Mutating a nanobody against an Acidimicrobiia anti-sigma factor

The target was an anti-sigma factor from Acidimicrobiia, possibly a single domain of it: MSGQPEVDQVEEIKLTLPALVDYARVARLAVTGLASRMGFSYDEIEDLRIAVGELCSVLLDGTGDRLVFRCTLGAGSLEVEASREPVGPALAINELTRQILLAVVDEADFDLDLARVRVTKRRQD

The starting nanobody, numbered sequentially rather than by an antibody scheme, was: QLQLVESGGGLVQAGGSMRLSCAASRNVIKYTMGWHRQAPGKQRELVAKIILGLTEYADSVKGRFTISRDNTKNTVYLQMNSLKVEDTAVYYCAAQRFYGDPEYWGQGTQVTVSS

Folding the sequences together gives this model.
Amino acid sequence: MSGQPEVDQVEEIKLTLPALVDYARVARLAVTGLASRMGFSYDEIEDLRIAVGELCSVLLDGTGDRLVFRCTLGAGSLEVEASREPVGPALAINELTRQILLAVVDEADFDLDLARVRVTKRRQD
Amino acid sequence: QLQLVESGGGLVQAGGSMRLSCAASRNVIKYTMGWHRQAPGKQRELVAKIILGLTEYADSVKGRFTISRDNTKNTVYLQMNSLKVEDTAVYYCAAQRFYGDPEYWGQGTQVTVSS
Repeated sequence: MSGQPEVDQVEEIKLTLPALVDYARVARLAVTGLASRMGFSYDEIEDLRIAVGELCSVLLDGTGDRLVFRCTLGAGSLEVEASREPVGPALAINELTRQILLAVVDEADFDLDLARVRVTKRRQD
Repeated sequence: QLQLVESGGGLVQAGGSMRLSCAASRNVIKYTMGWHRQAPGKQRELVAKIILGLTEYADSVKGRFTISRDNTKNTVYLQMNSLKVEDTAVYYCAAQRFYGDPEYWGQGTQVTVSS
């Protein structure tokens, strides 16, 4: 770990993408790029790549127009809130997806009726 | 950087049992772990995989083989019961970060089932 945390400011970055499988890669690149800039370790960045993949998989059920990723950059933490617009039907999250998210992030909050999932990864070291 | 080492293979009579082990060089809780096999002249095929607490098996081994892991020992097991001659193959341990194709492979261990 060599990057220095920025302690005094919380930044928010919003990314709106078409709700299409091809754009999941863009979401992964954006979130992992933010994590790299914030000094997350290689393993932590891989954990975030996995998490964003799961978020896309849950939200891409064929019903929405757009995926929205709202990233909040805190002191040593990255929060990613993913949602679908329009909201549409409640999200269906299978047990494997839930277990993977809980294994790779520090916090996960599922708001299935609002088609929204929020995860938080904290940097170690 | 993840190293996998299989052990436990050998010669066994049809109807018998054998347990394979795969020792990993580091914690593998965040990996999909699997066993593949390759019989002479055939392509390598998935036998079983375990992701977190969930398991999947090839149809040809369901009810006879069991994959399990011991996270305290970084070890994955394949218990093989009711062995058949057609189970003869080199068995490989494999790992991947949940998605995609396996990224890490062991050297393989020979299992030979004689009638």

Every structure and outcome here came from prediction, and none was measured.

The first mutant combined R26Y and R97I, and it underperformed the starting design in silico by a wide margin. Nanobody R26, in CDR1, had formed a salt bridge with target D43, while R97, in CDR3, had paired with target D47 and rested against I50. Both changes removed a positive charge facing an acidic stretch of helix, and the mutant could not be placed reliably on the target. Lost charge pairing was a likely cause, though the two changes could not be judged separately.

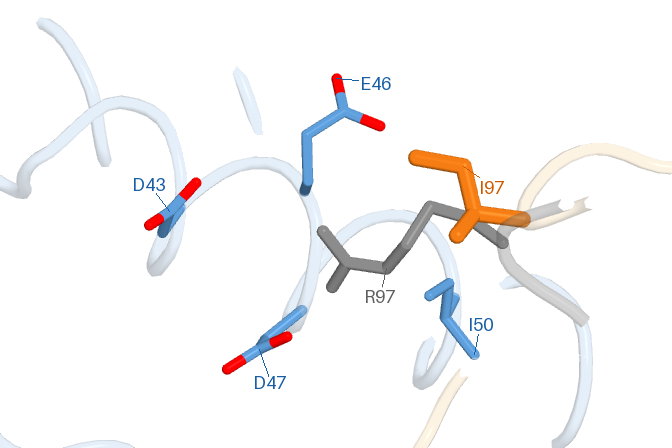
R97I overlaid on the earlier pose near target D43, E46, D47 and I50, with the old side chain gray, the new one orange and target residues blue. Throughout, dashed lines are the polar contacts of just the one model drawn; some don't hold up in repeat predictions, and the text doesn't count them.

L54N, in CDR2, left predicted binding essentially unchanged. The leucine had leaned on target L96, whereas the asparagine made a hydrogen bond to target Q99. Trading a hydrophobic contact for a polar one appeared to come out about even, and the starting sequence remained the working design.

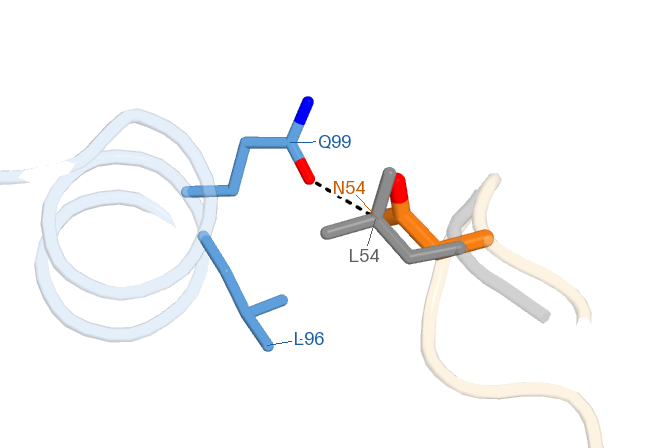
L54N beside target L96 and Q99.

L52R, also in CDR2, was computed to be strongly unfavorable. The leucine had sat against target Q99 and I100, and with arginine no dependable binding mode emerged. A long, charged side chain was probably a poor match for the nonpolar surface of I100.

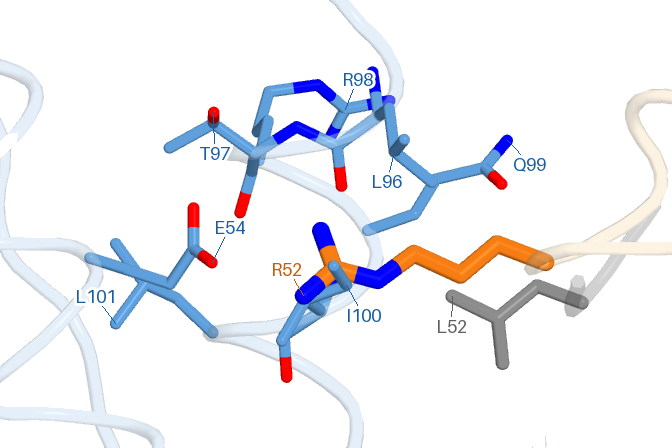
L52R superimposed on the earlier pose, with target residues including L96, Q99 and I100.

With I51A and L54I together, predicted binding was sharply reduced. Nanobody I51 had touched target L96 and I100, and L54 had shared the contact with L96. The mutant's placement was too uncertain to read new contacts from. Alanine may have left a gap over this hydrophobic patch, or the branched isoleucine may have fitted badly, but neither change was tried alone.

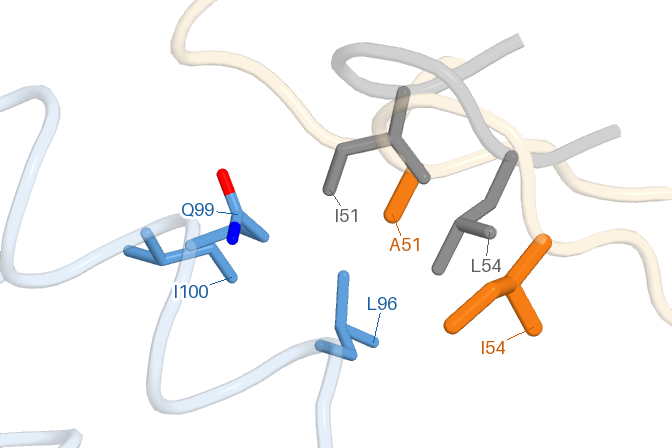
I51A and L54I near target L96, Q99 and I100.

R97N made the nanobody far less likely to bind, by the model. The arginine had offered both a charge for target D47 and a long aliphatic stem for target I50. Asparagine, short and neutral, was poorly equipped for either job, which could explain why no convincing complex formed. Here, replacing R97 was damaging even with R26 intact.

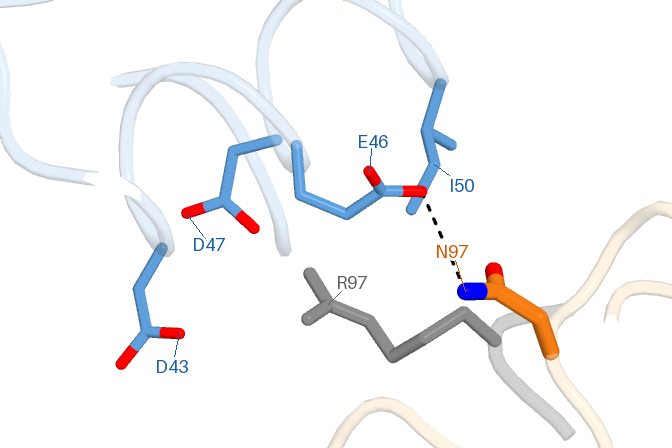
R97N facing target D43, E46, D47 and I50.

Pairing L54F with Y99S was computed to be roughly neutral, and it was not kept. Nanobody F54 spread across target E95, L96 and Q99, where leucine had reached only L96. In CDR3, Y99 had lain against target E54 and hydrogen-bonded to it, but serine only grazed that residue. Nanobody R97 also picked up a salt bridge with target E46. The gains and losses may have cancelled.

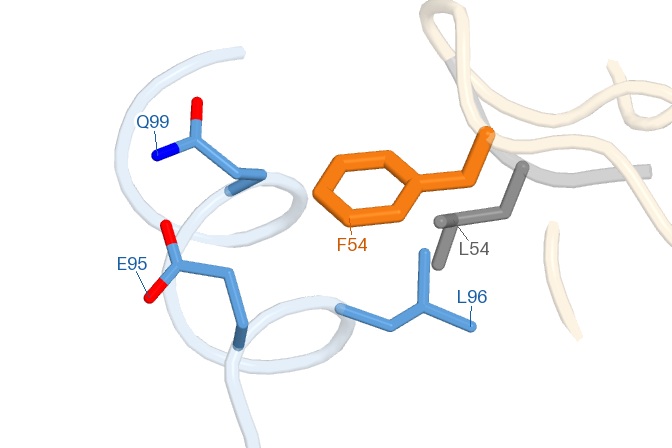
L54F alongside target E95, L96 and Q99.

The mutant carrying Y99R and D101E outperformed the starting design in silico and became the working design. Like the tyrosine, nanobody R99 lay against target E54, but it now formed a salt bridge there, touched target L96 and hydrogen-bonded to target T97. Position 101, also in CDR3, had no consistent target contact before or after, and the bridge from nanobody R26 to target D43 dropped out. The contacts pointed to arginine's pairing with the glutamate as a plausible source of the gain, although this mutant alone could not separate the two changes.

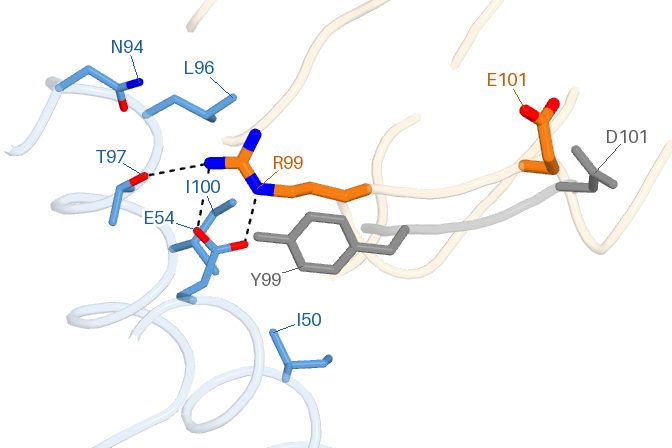
Y99R and D101E with target residues including E54, L96 and T97.

L54N was then tried on this new background, and predicted binding was improved, so it was carried forward. As before, the contact with target L96 gave way to a hydrogen bond with target Q99. Nanobody R26 also regained its salt bridge to target D43. Perhaps the leucine had become easier to spare once R99 reached L96. Whatever the cause, a change that was neutral in one sequence proved worth having in another.

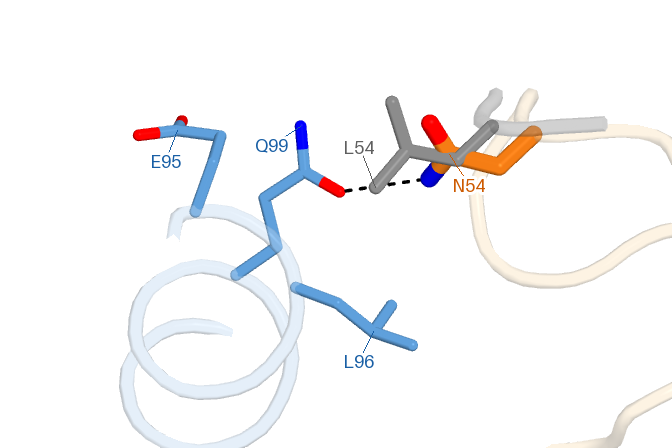
L54N next to target E95, L96 and Q99.

F98L, in CDR3, was expected to give a much weaker binder than the working design. The phenylalanine had spanned target I50, I100 and V104, joining hydrophobic residues from two helices, while leucine reached only I50. New contacts from nanobody I51 to target I100 and from R97 to target D43 did not compensate. Hydrophobicity alone seemed insufficient here without the ring's reach and shape.

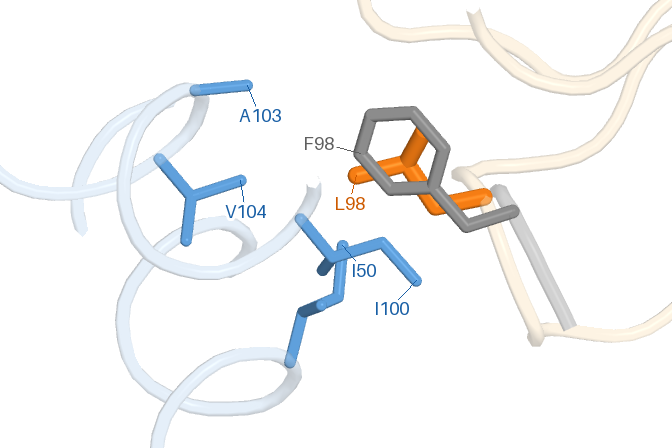
F98L among target I50, I100, A103 and V104.

R26G combined with R97Y greatly reduced predicted binding. Glycine gave up the salt bridge to target D43. The tyrosine still met target I50 and added E46, but it held D47 through a hydrogen bond instead of a salt bridge, and nanobody K30 no longer nestled against D47. Neutral contacts apparently could not stand in for charge on this acidic face, though each change's share of the loss was unknown.

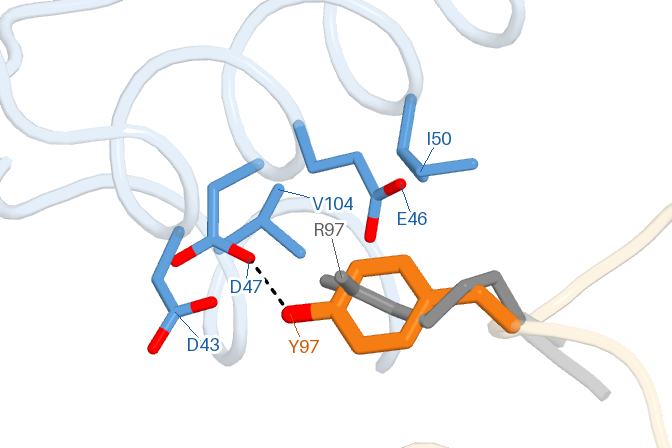
R97Y with target residues including E46, D47 and I50.

Q96V, in CDR3, made no appreciable difference in silico and was not adopted. Neither the glutamine nor the valine engaged the target consistently. Nanobody R99 lost its contact with target L96, seemingly at little cost.

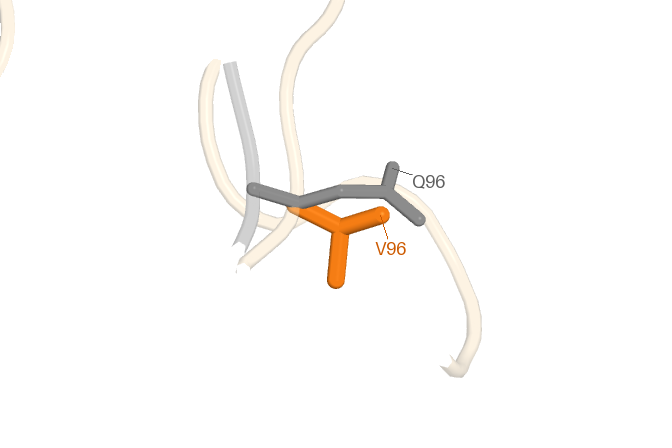
Nanobody Q96V, with no target residue near enough to draw.

Predicted binding was about the same after E56D, so the working design kept its glutamate. The change shortened a CDR2 side chain while preserving its charge, and neither version had a stable partner on the target.

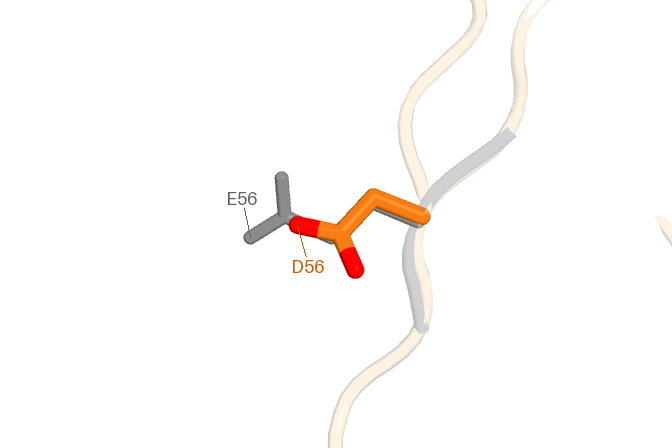
E56D, with no target residue within drawing range.

Reverting position 99 with R99Y was computed to be highly unfavorable. In the working design, R99 touched target E54, L96 and I100, with a salt bridge to E54 and a hydrogen bond to T97. Tyrosine stayed against E54 and I100 but made neither polar interaction. Because E101 was still present, this mutant isolated the value of the arginine, and it suggested that merely filling the space was not enough.

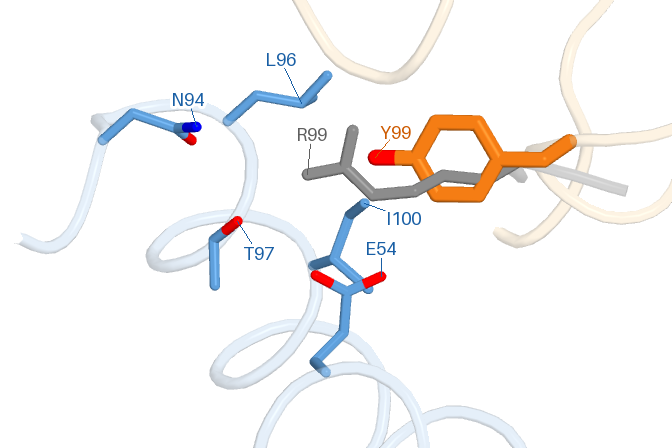
R99Y near target E54, N94, L96, T97 and I100.

R99H underperformed the working design in silico, though less severely than the tyrosine had. Histidine hydrogen-bonded to target E54 and touched I100, but the salt bridge and the contacts with target T97 and L96 were gone. Shorter and mostly neutral, it may have softened the loss by keeping a polar link to the glutamate.

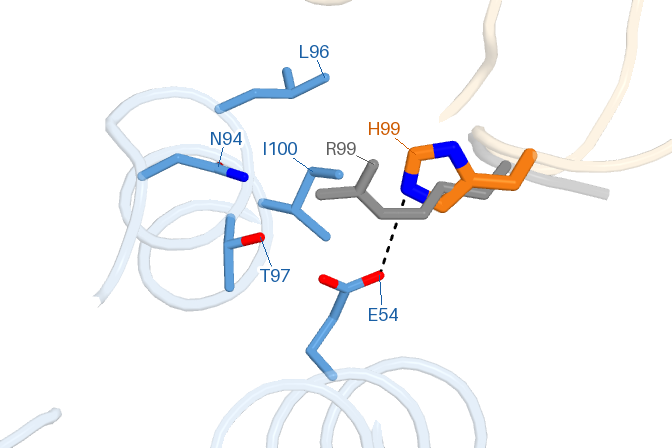
R99H with target residues including E54, T97 and I100.

By the model, R99G was much less likely to bind. Glycine left no side chain to reach target E54, L96, T97 or I100, and the prediction did not settle on a trustworthy complex. Extra flexibility in CDR3 might have added to the cost of the missing contacts.

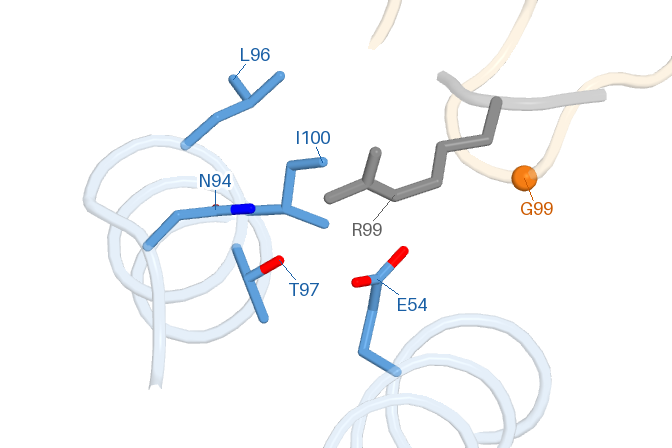
R99G opposite target E54, N94, L96, T97 and I100.

A large drop in predicted binding followed R97H. The histidine touched target E46, abandoning arginine's salt bridge to target D47 and its contact with I50. As with asparagine, the likely problem was too little length and no dependable positive charge.

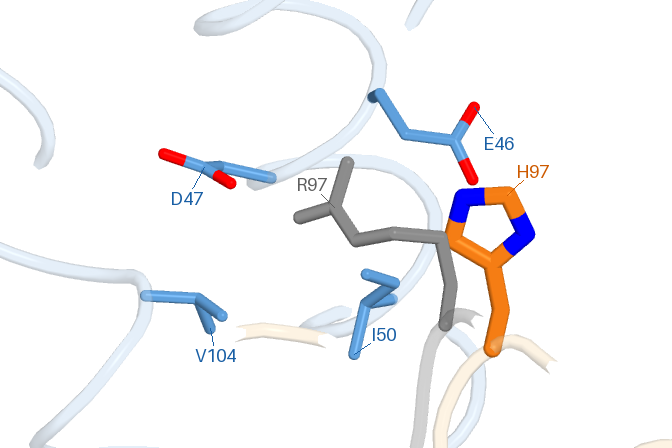
R97H beside target E46, D47, I50 and V104.

K30F together with R99F was expected to be a far weaker binder. Nanobody K30, in CDR1, had lain against target D47 and formed a salt bridge with it, despite sitting near the like charge of target K121. The phenylalanines could replace neither that bridge nor the one from R99 to target E54, and no reliable pose was found. Since other replacements of R99 had been costly by themselves, this said little about K30 alone.

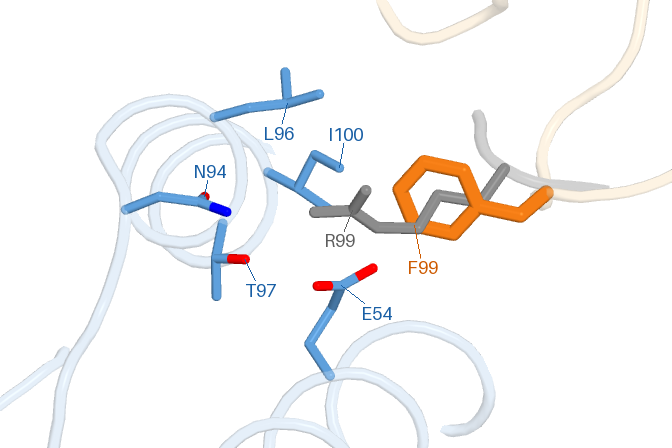
R99F mapped onto the earlier pose near target E54, N94, L96, T97 and I100.

M33V, in CDR1, was computed to be favorable and joined the working design. Neither methionine nor valine made a lasting contact with the target, and the only difference at the interface was that nanobody R99 stopped touching target L96. The contacts did not explain the gain. An indirect effect on how the loops were supported was possible, but only a guess.

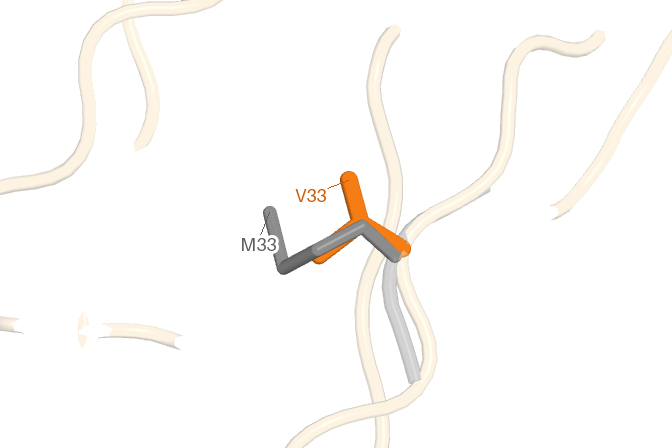
M33V, with no target residue close enough to show.

F98Y heavily underperformed the updated working design in silico. The phenylalanine had been tucked against target I50 and I100, and the tyrosine mutant had no credible placement. Its added hydroxyl may have been too bulky or too polar for that site. Taken with F98L, this suggested a close fit to phenylalanine.

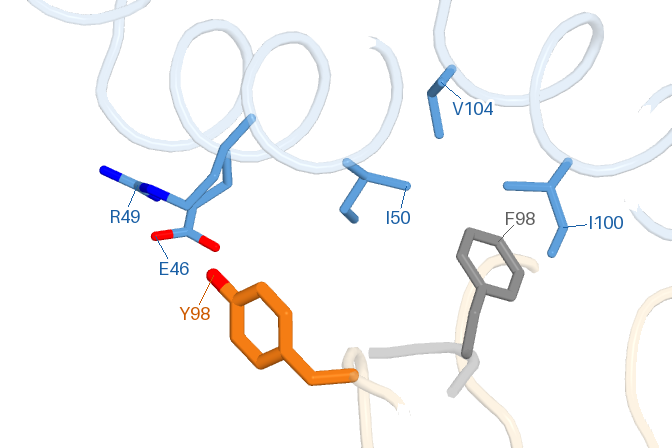
F98Y laid over the earlier pose, with target E46, R49, I50, I100 and V104.

The best design overall carried M33V, L54N, Y99R and D101E. It far outperformed the starting nanobody in silico, and its interface was predicted with confidence. Its sequence was: QLQLVESGGGLVQAGGSMRLSCAASRNVIKYTVGWHRQAPGKQRELVAKIILGNTEYADSVKGRFTISRDNTKNTVYLQMNSLKVEDTAVYYCAAQRFRGEPEYWGQGTQVTVSS

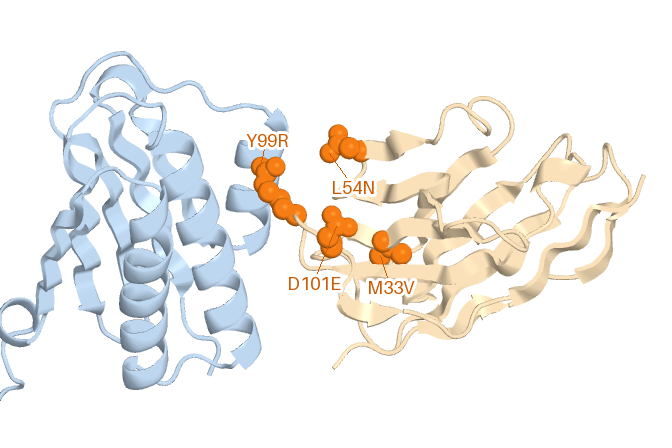
The whole final complex, with the target pale blue, the nanobody pale orange and the side chains that differ from the start as orange spheres.

The predictions favored a binder that met the target's acidic residues with long, positive side chains and covered the neighboring hydrophobic patch closely. CDR3 had the clearest support: arginine at 97 for target D47 and I50, phenylalanine at 98 for target I50 and I100, and arginine at 99 for target E54, T97 and I100. In CDR1, R26 and K30 added salt bridges to target D43 and D47, respectively, although neither was changed alone.

In CDR2, the predictions favored keeping hydrophobic I51 against target L96 and L52 against target Q99, I100 and A103, with the more direct evidence for L52. Nanobody position 54 was more tolerant, and an asparagine hydrogen-bonded to target Q99 helped once R99 and E101 were present. Away from the contacts, valine was preferred at 33, while the changes at nanobody 56 and 96 mattered little. The changes to avoid, by the model, were neutral or shorter replacements for R97 and R99, a smaller or more polar residue in place of F98, and arginine in place of L52.